Target, the sulfurtransferase complex subunit TusB from a Thorarchaeota archaeon: MKVVLVKVLIWISDECKSLFEVVDGIKKSGNEVGLLLVQDGVFQADKGNPCSKGVMKLGVPVYAARPHVQERGLEGRLTPGVSLVDFGDMVDLAMDKYEMIVSL

Starting binder, a nanobody of 125 residues: QVQLVESGGGLVQAGGSLRLACIASGRSSWHLIMAWFRQAPGKEREFVAAIFEELASTYYGESVKGRFTISRDNAKNTVYLQMNRLKPEDTAVYFCAAPRFVDPDIITSTHKGFWGQGTQVTVSS

Backbone model:
């Protein structure tokens, strides 16, 4: 039986960042992890970006801010499985669905 | 610790205006997401507005869009809610709130966001 201690949202604004050690460390402590991609971080959801393959293999929910995807012309280029969210959804993620935020 | 204190509530006639303030104290509050929620008697808490400081963006609930404006004064570490064209349906306790930001190597059992105690807004006809 595994006890989930904390639901952690990782807030990511860098377009190419290795997240495996951080995510794995948080998960191994018994916590849940979700990723929220904002600003240039949404490029990690671009299926043409070499850095995006690592993100999807982490096996955690991945959310991308729709306004930032649209600003960067990434509609139609998103890696399958990424959830687009509007600012209202981001409030729900930050204040309700997850309990802590790690900004990277 | 971050502490949030609301002020500016009161009684106002329909069509009037009111400005709420949320003063944040403590460390690391000045680059956070700040949001206003409200709760009317017998109803669930409702999202009102949010300011995403790092993203230079604001967002509003449908019922207040166009009437309410959220803003921030970083020098005073204060977030405001300007409420115009108030309706009786806006009557509620208004809360400011912020999520908890932590370093990745410090995940604790204290995992709730920060909420103020609330300020009453009453709009009479």
């Amino acid at each position: 039986m595994k006890v989930v201690l904390v639901k952690v949202l990782i807030w990511i604004s860098d377009e190419c960042k290795s997240l495996f050690e951080v995510v794995d460390g948080i998960k191994k402590s018994g916590n849940e992890v979700g990723l929220l991609l904002v600003q240039d971080g949404v490029f990690q959801a671009d299926k043409g970006n070499p850095c995006s393959k690592g993100v999807m293999k982490l096996g955690v929910p991945v959310y991308a801010a729709r306004p930032h995807v649209q600003e960067r012309g990434l509609e139609g280029r998103l890696t399958p499985g990424v959830s687009l969210v509007d600012f209202g959804d981001m409030v729900d993620l930050a204040m309700d669905k997850y309990e802590m935020i790690v900004s990277l | 610790q971050v502490q949030l204190v609301e002020s500016g509530g009161g009684l106002v006639q329909a069509g009037g205006s009111l400005r709420l303030a949320c003063i944040a104290s403590g460390r690391s509050s000045w680059h956070l997401i700040m949001a206003w929620f409200r709760q009317a008697p017998g109803k669930e808490r409702e999202f009102v507005a949010a300011i995403f400081e790092e993203l230079a963006s604001t967002y509003y609930g449908e019922s207040v869009k166009g009437r309410f404006t959220i803003s921030r004064d970083n020098a005073k570490n204060t977030v405001y809610l300007q409420m115009n064209r108030l309706k009786p349906e806006d009557t509620a306790v208004y809360f400011c709130a912020a999520p908890r930001f932590v370093d990745p190597d410090i995940i604790t059992s204290t995992h709730k966001g920060f909420w103020g105690q609330g300020t009453q807004v009453t709009v009479s006809s």

The site was a largely hydrophobic surface of helices and strands. The binder's CDR2 lay against target W11, V38, Q39, H68 and the helical stretch from F87 to V91. CDR3 ran from target A94 and M95 along the strand containing M100 to S103, where binder R100 and V102 formed backbone hydrogen bonds with target I101, and it also reached target V6 and V8. Numbering is sequential along each chain, not by an antibody scheme. All structures and outcomes here were computed, not measured by experiment.

The first candidate was L55F, in CDR2, where the leucine touched target W11, V38, Q39 and H68. Predicted recognition of the target improved over the starting design. The phenylalanine kept those neighbors and added target F87 and M90, although binder H111 lost contact with target M100. The larger ring probably filled this partly aromatic pocket more completely. L55F became the current lead.

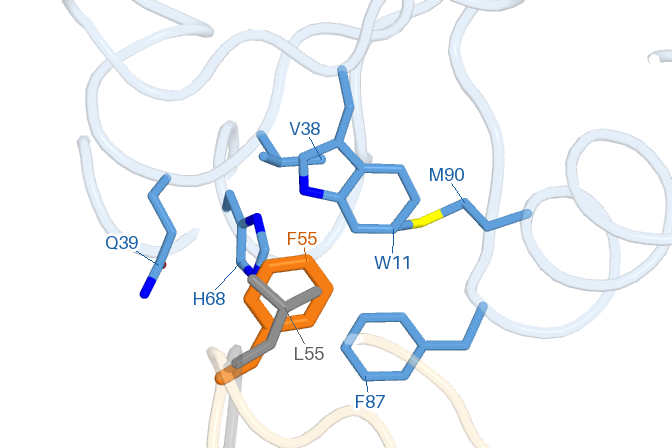
L55F among target W11, V38, Q39, H68, F87 and M90, with the old side chain gray, the new one orange and target residues blue. The close-ups each come from a single predicted structure, whose polar contacts are dashed; a bond that most other predictions lack is treated as absent in the text.

Next came P99E/I107L, both in CDR3. The proline rested on target A94, M95 and I101, and the isoleucine on target V6 and V8. The modelled bond with the target was far weaker than in the current lead. E99 lost A94, L107 shifted to target I26 and M100, and binder R100 lost its backbone hydrogen bond. This suggested a displaced loop, for which either swap could have been responsible.

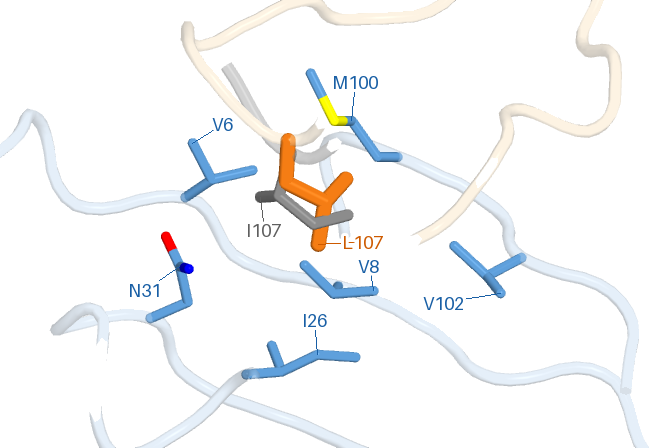
I107L with target V6, V8, I26, N31, M100 and V102.

I33M/F52I changed a CDR1 residue touching target W11 and a CDR2 ring lying against target W11, F87, M90 and V91. One would expect this variant to bind more weakly than the current lead. M33 kept W11 and added target V91 and A94, but I52 made no lasting contact. Losing the ring was the likelier cause, though the swaps were not separated.

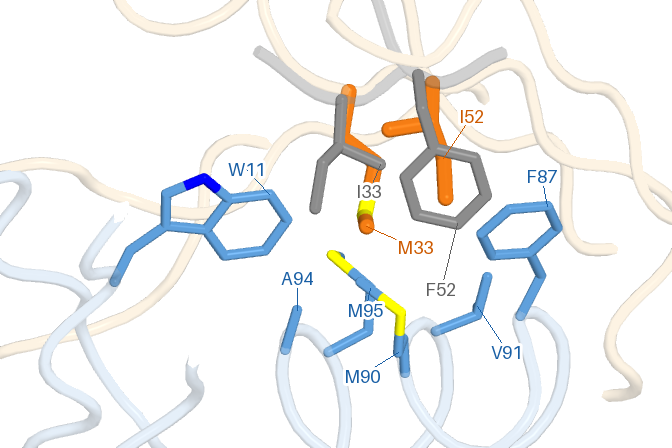
I33M and F52I with target W11, F87, M90, V91, A94 and M95.

In L32K/P99L, the CDR1 leucine had only grazed target S103, while the proline sat on target A94, M95 and I101. The change sharply decreased the binder's predicted affinity. K32 found no stable partner, and L99 lost target I101. Removing proline may have loosened CDR3, but the new charge could also have contributed.

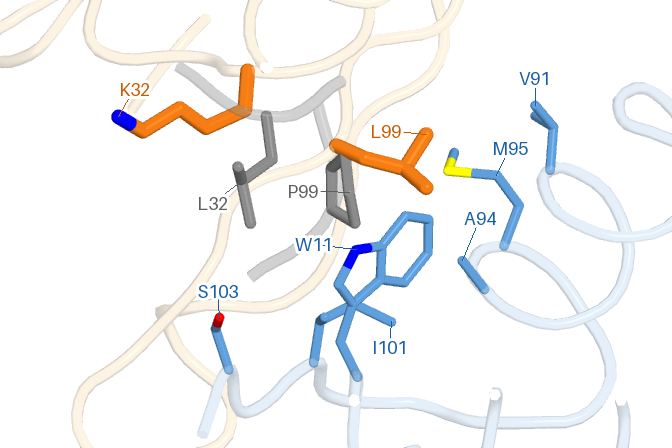
P99L and L32K with target W11, V91, A94, M95, I101 and S103.

F101I/S109G altered CDR3, where the phenylalanine leaned on target I101 and S103 and the serine brushed target V6. With these swaps, the binder appeared in the model to bind more tightly. Binder I101 only skimmed the same residues, and G109 lightly touched target M100. Elsewhere, binder L32 met target W11, I33 moved from W11 to target V91, and E54 gained a hydrogen bond to target S13, while P99 lost target A94. The smaller residues perhaps let the loops settle differently, though neither could be credited alone. Both joined L55F in the current lead.

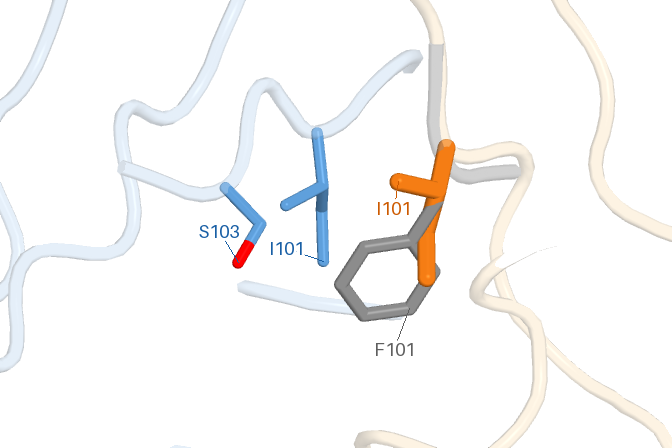
F101I beside target I101 and S103.

The following candidate, I107P/T110K, replaced the CDR3 isoleucine on target V6 and V8 and a threonine at the edge of target M100. The computed bottom line was much poorer binding. P107 had no persistent contact, K110 just reached target V4, and binder R100 no longer lay against M100. Uncovering the valines was a plausible cost, and either swap might have reshaped the loop.

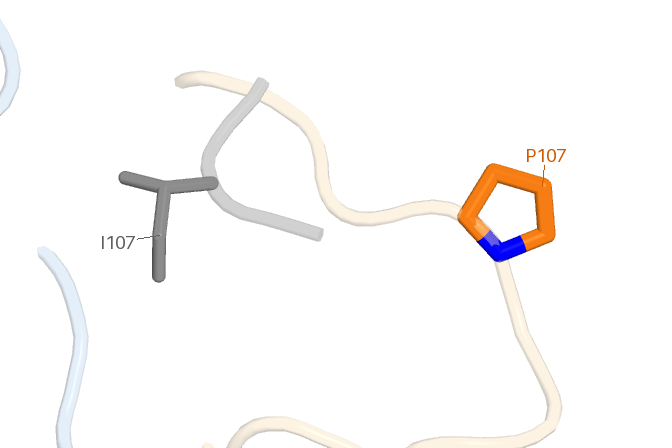
I107P, with the old binder laid onto the new pose and no target residue close enough to draw.

F55V/T110S shortened the ring in the pocket around target W11, F87 and M90, along with that same peripheral threonine. Predicted recognition was poorer than in the current lead. V55 retained only target Q39, and S110 lost its light contact. Valine was probably too short to fill the pocket, although the serine's share remained unknown.

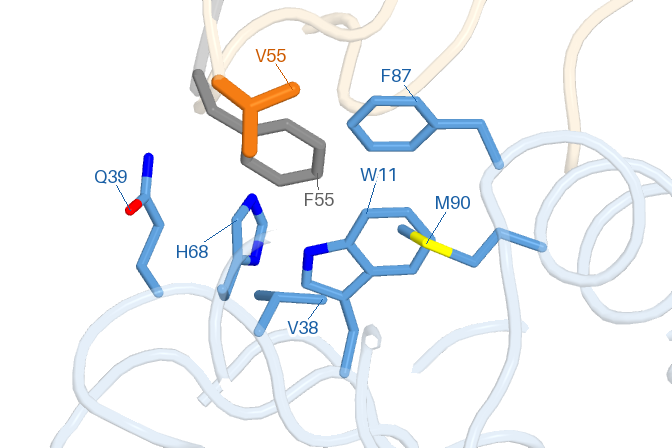
F55V with target W11, V38, Q39, H68, F87 and M90.

I106T concerned a CDR3 residue with no regular target contact. The modelled bond was about as strong as in the current lead. Threonine stayed clear of the target too, so polarity presumably mattered little here. The isoleucine was kept.

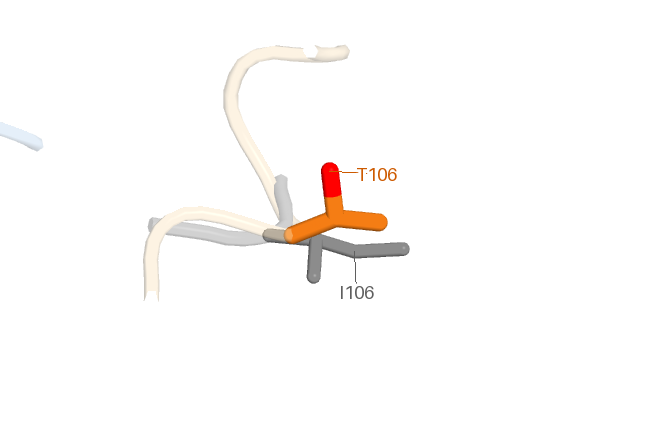
I106T, with no target residue near enough to be shown.

F55Y/V102D added a hydroxyl to the ring in the target W11 pocket and put a charge in place of the CDR3 valine that touched target M100 and hydrogen bonded to target I101. One would expect this variant to bind far more weakly than the current lead. Y55 kept only target Q39, and binder E54 lost its bond to target S13, whereas D102 preserved the valine's contacts. The pocket may have had no room for a hydroxyl, but a carboxylate beside methionine could also have been costly.

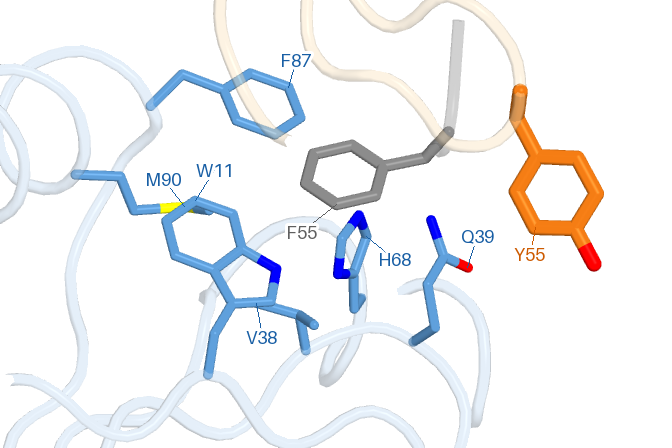
F55Y with target W11, V38, Q39, H68, F87 and M90.

E54I replaced the CDR2 glutamate that hydrogen bonded to target W11 and S13. The swap decreased the binder's predicted affinity. Isoleucine lay against target Q39 and made neither bond. Its nonpolar contact apparently could not make up for leaving the indole NH and serine hydroxyl without their acceptor.

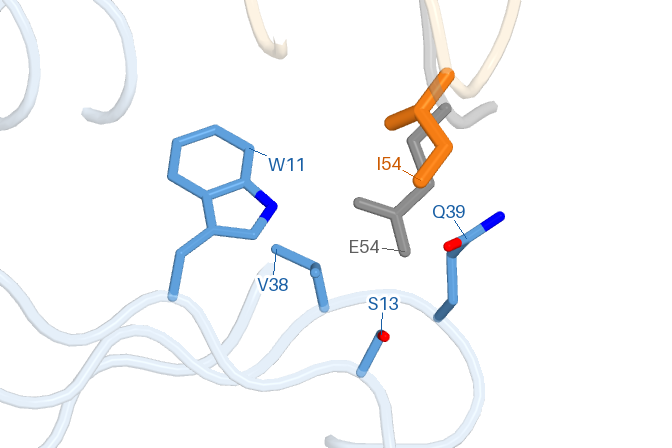
E54I with target W11, S13, V38 and Q39.

P99V changed only the proline, which in the current lead touched target M95 and I101. The modelled binder appeared to hold the target much less tightly. Valine kept both and added target A94, and other CDR3 contacts formed, but binder I33 lost target V91, F55 lost target M90, and R100 lost its side-on contact with target M100. Since the glutamate and leucine candidates had also fared badly, proline's constrained backbone probably set the loop's course in a way that extra contacts could not replace.

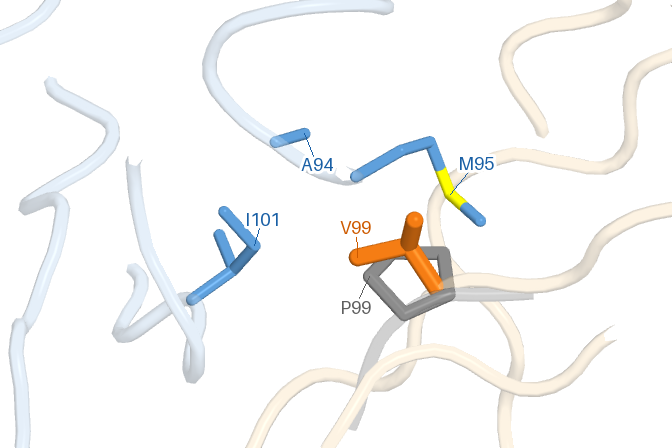
P99V against target A94, M95 and I101.

I33V/R100K trimmed the CDR1 residue on target V91 and exchanged the arginine that lay along target M100 and bonded to target I101. On balance, computed binding was essentially unaffected. V33 merely brushed target A94, while K100 kept the arginine's interactions, as seemed reasonable for another long side chain bonding through its backbone. Neither swap was carried forward.

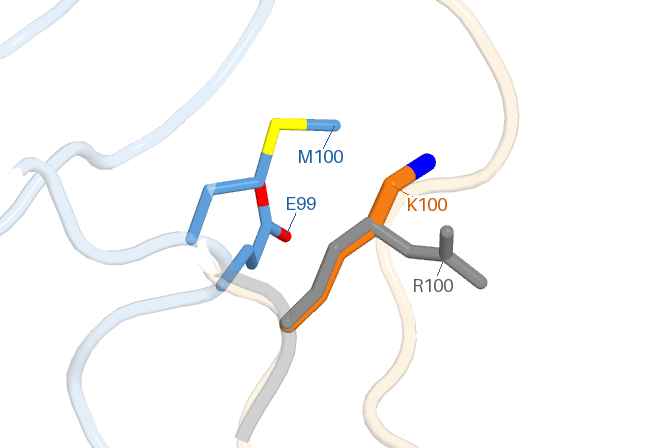
R100K beside target E99 and M100.

K112S replaced a CDR3 lysine in marginal contact with target E99. Predicted recognition was roughly equal to that of the current lead. Serine touched E99 just as lightly, suggesting that the opposite charges had contributed little. The lysine stayed.

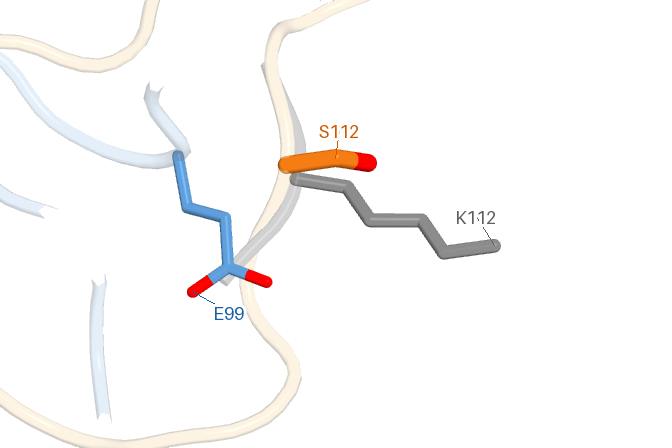
K112S near target E99.

F55P put proline in place of the ring enclosed by target W11, V38, Q39, H68, F87 and M90. The computed bond with the target was far weaker than in the current lead. P55 only grazed Q39, and binder E54 traded its hydrogen bonds with target W11 and S13 for a backbone bond to Q39. Proline probably both emptied the pocket and bent CDR2.

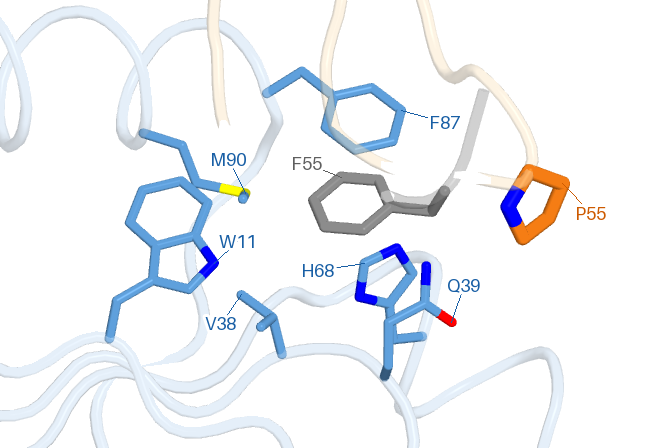
F55P with target W11, V38, Q39, H68, F87 and M90.

D103P changed a CDR3 aspartate that had no consistent target partner. One would expect this variant to bind about as tightly as the current lead. The proline made only glancing contact with target V102, and the loop apparently tolerated a rigid residue here. The swap was not retained.

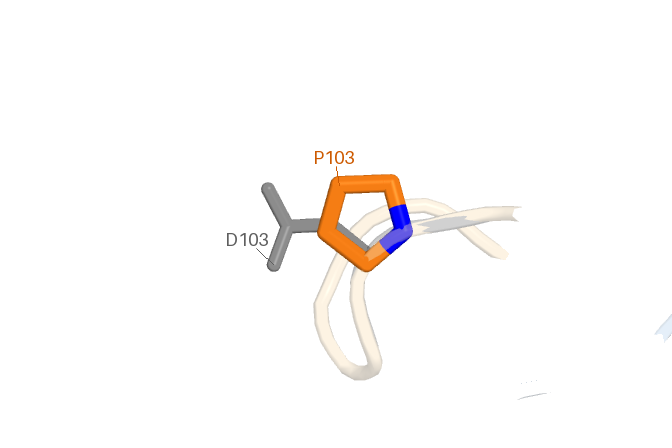
D103P, with no target residue within drawing distance.

Y59Q/I101L replaced the CDR2 tyrosine over target F87 and G88 and the CDR3 isoleucine that skimmed target I101 and S103. The pair lowered the binder's predicted affinity. Q59 kept the tyrosine's neighbors, and L101 sat more firmly against target I101, V102 and S103. The contacts did not explain the decline, though losing an aromatic partner for F87 might have contributed.

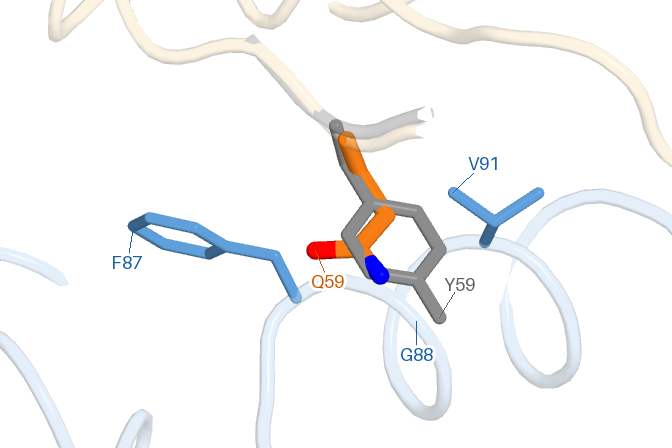
Y59Q with target F87, G88 and V91.

The best design overall was L55F/F101I/S109G, which had a confidently modelled interface and was predicted to bind far better than the starting nanobody: QVQLVESGGGLVQAGGSLRLACIASGRSSWHLIMAWFRQAPGKEREFVAAIFEEFASTYYGESVKGRFTISRDNAKNTVYLQMNRLKPEDTAVYFCAAPRIVDPDIITGTHKGFWGQGTQVTVSS

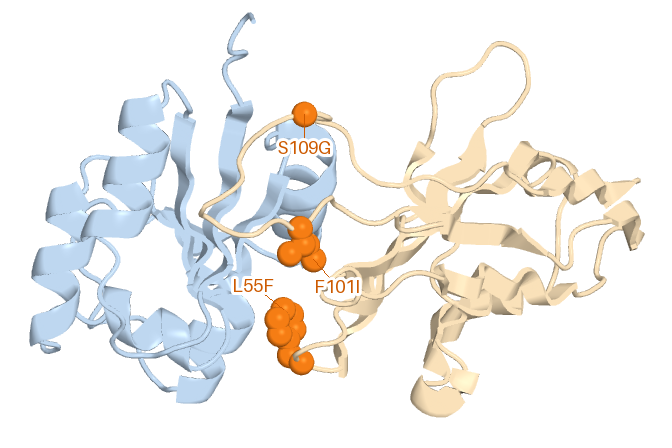
The final complex, with the target pale blue, the binder pale orange and the side chains that differ from the start as orange spheres.

For this target, the predictions favored a CDR2 that covered W11, F87 and M90 with large nonpolar rings. At binder position 55, phenylalanine did better than leucine, and candidates with valine, proline or even tyrosine left most of the pocket unfilled. Binder E54 supplied a useful hydrogen bond acceptor for target W11 and S13. Keeping binder F52 and Y59 was also favored, although both were replaced only in combination with other swaps.

In CDR3, the predictions favored proline at binder position 99, intact backbone bonds from positions 100 and 102 to target I101, and isoleucine at 107 against target V6 and V8. The evidence for that isoleucine came from paired swaps, as did the preference for binder I101 with G109. Binder positions 103, 106 and 112 tolerated the swaps tried, as did 33 and 100 when changed conservatively together. The things to avoid were shrinking the CDR2 rings, trading the glutamate's hydrogen bonds for hydrophobic contact, replacing P99, and possibly bringing a hydroxyl into the pocket or a charge to binder position 102.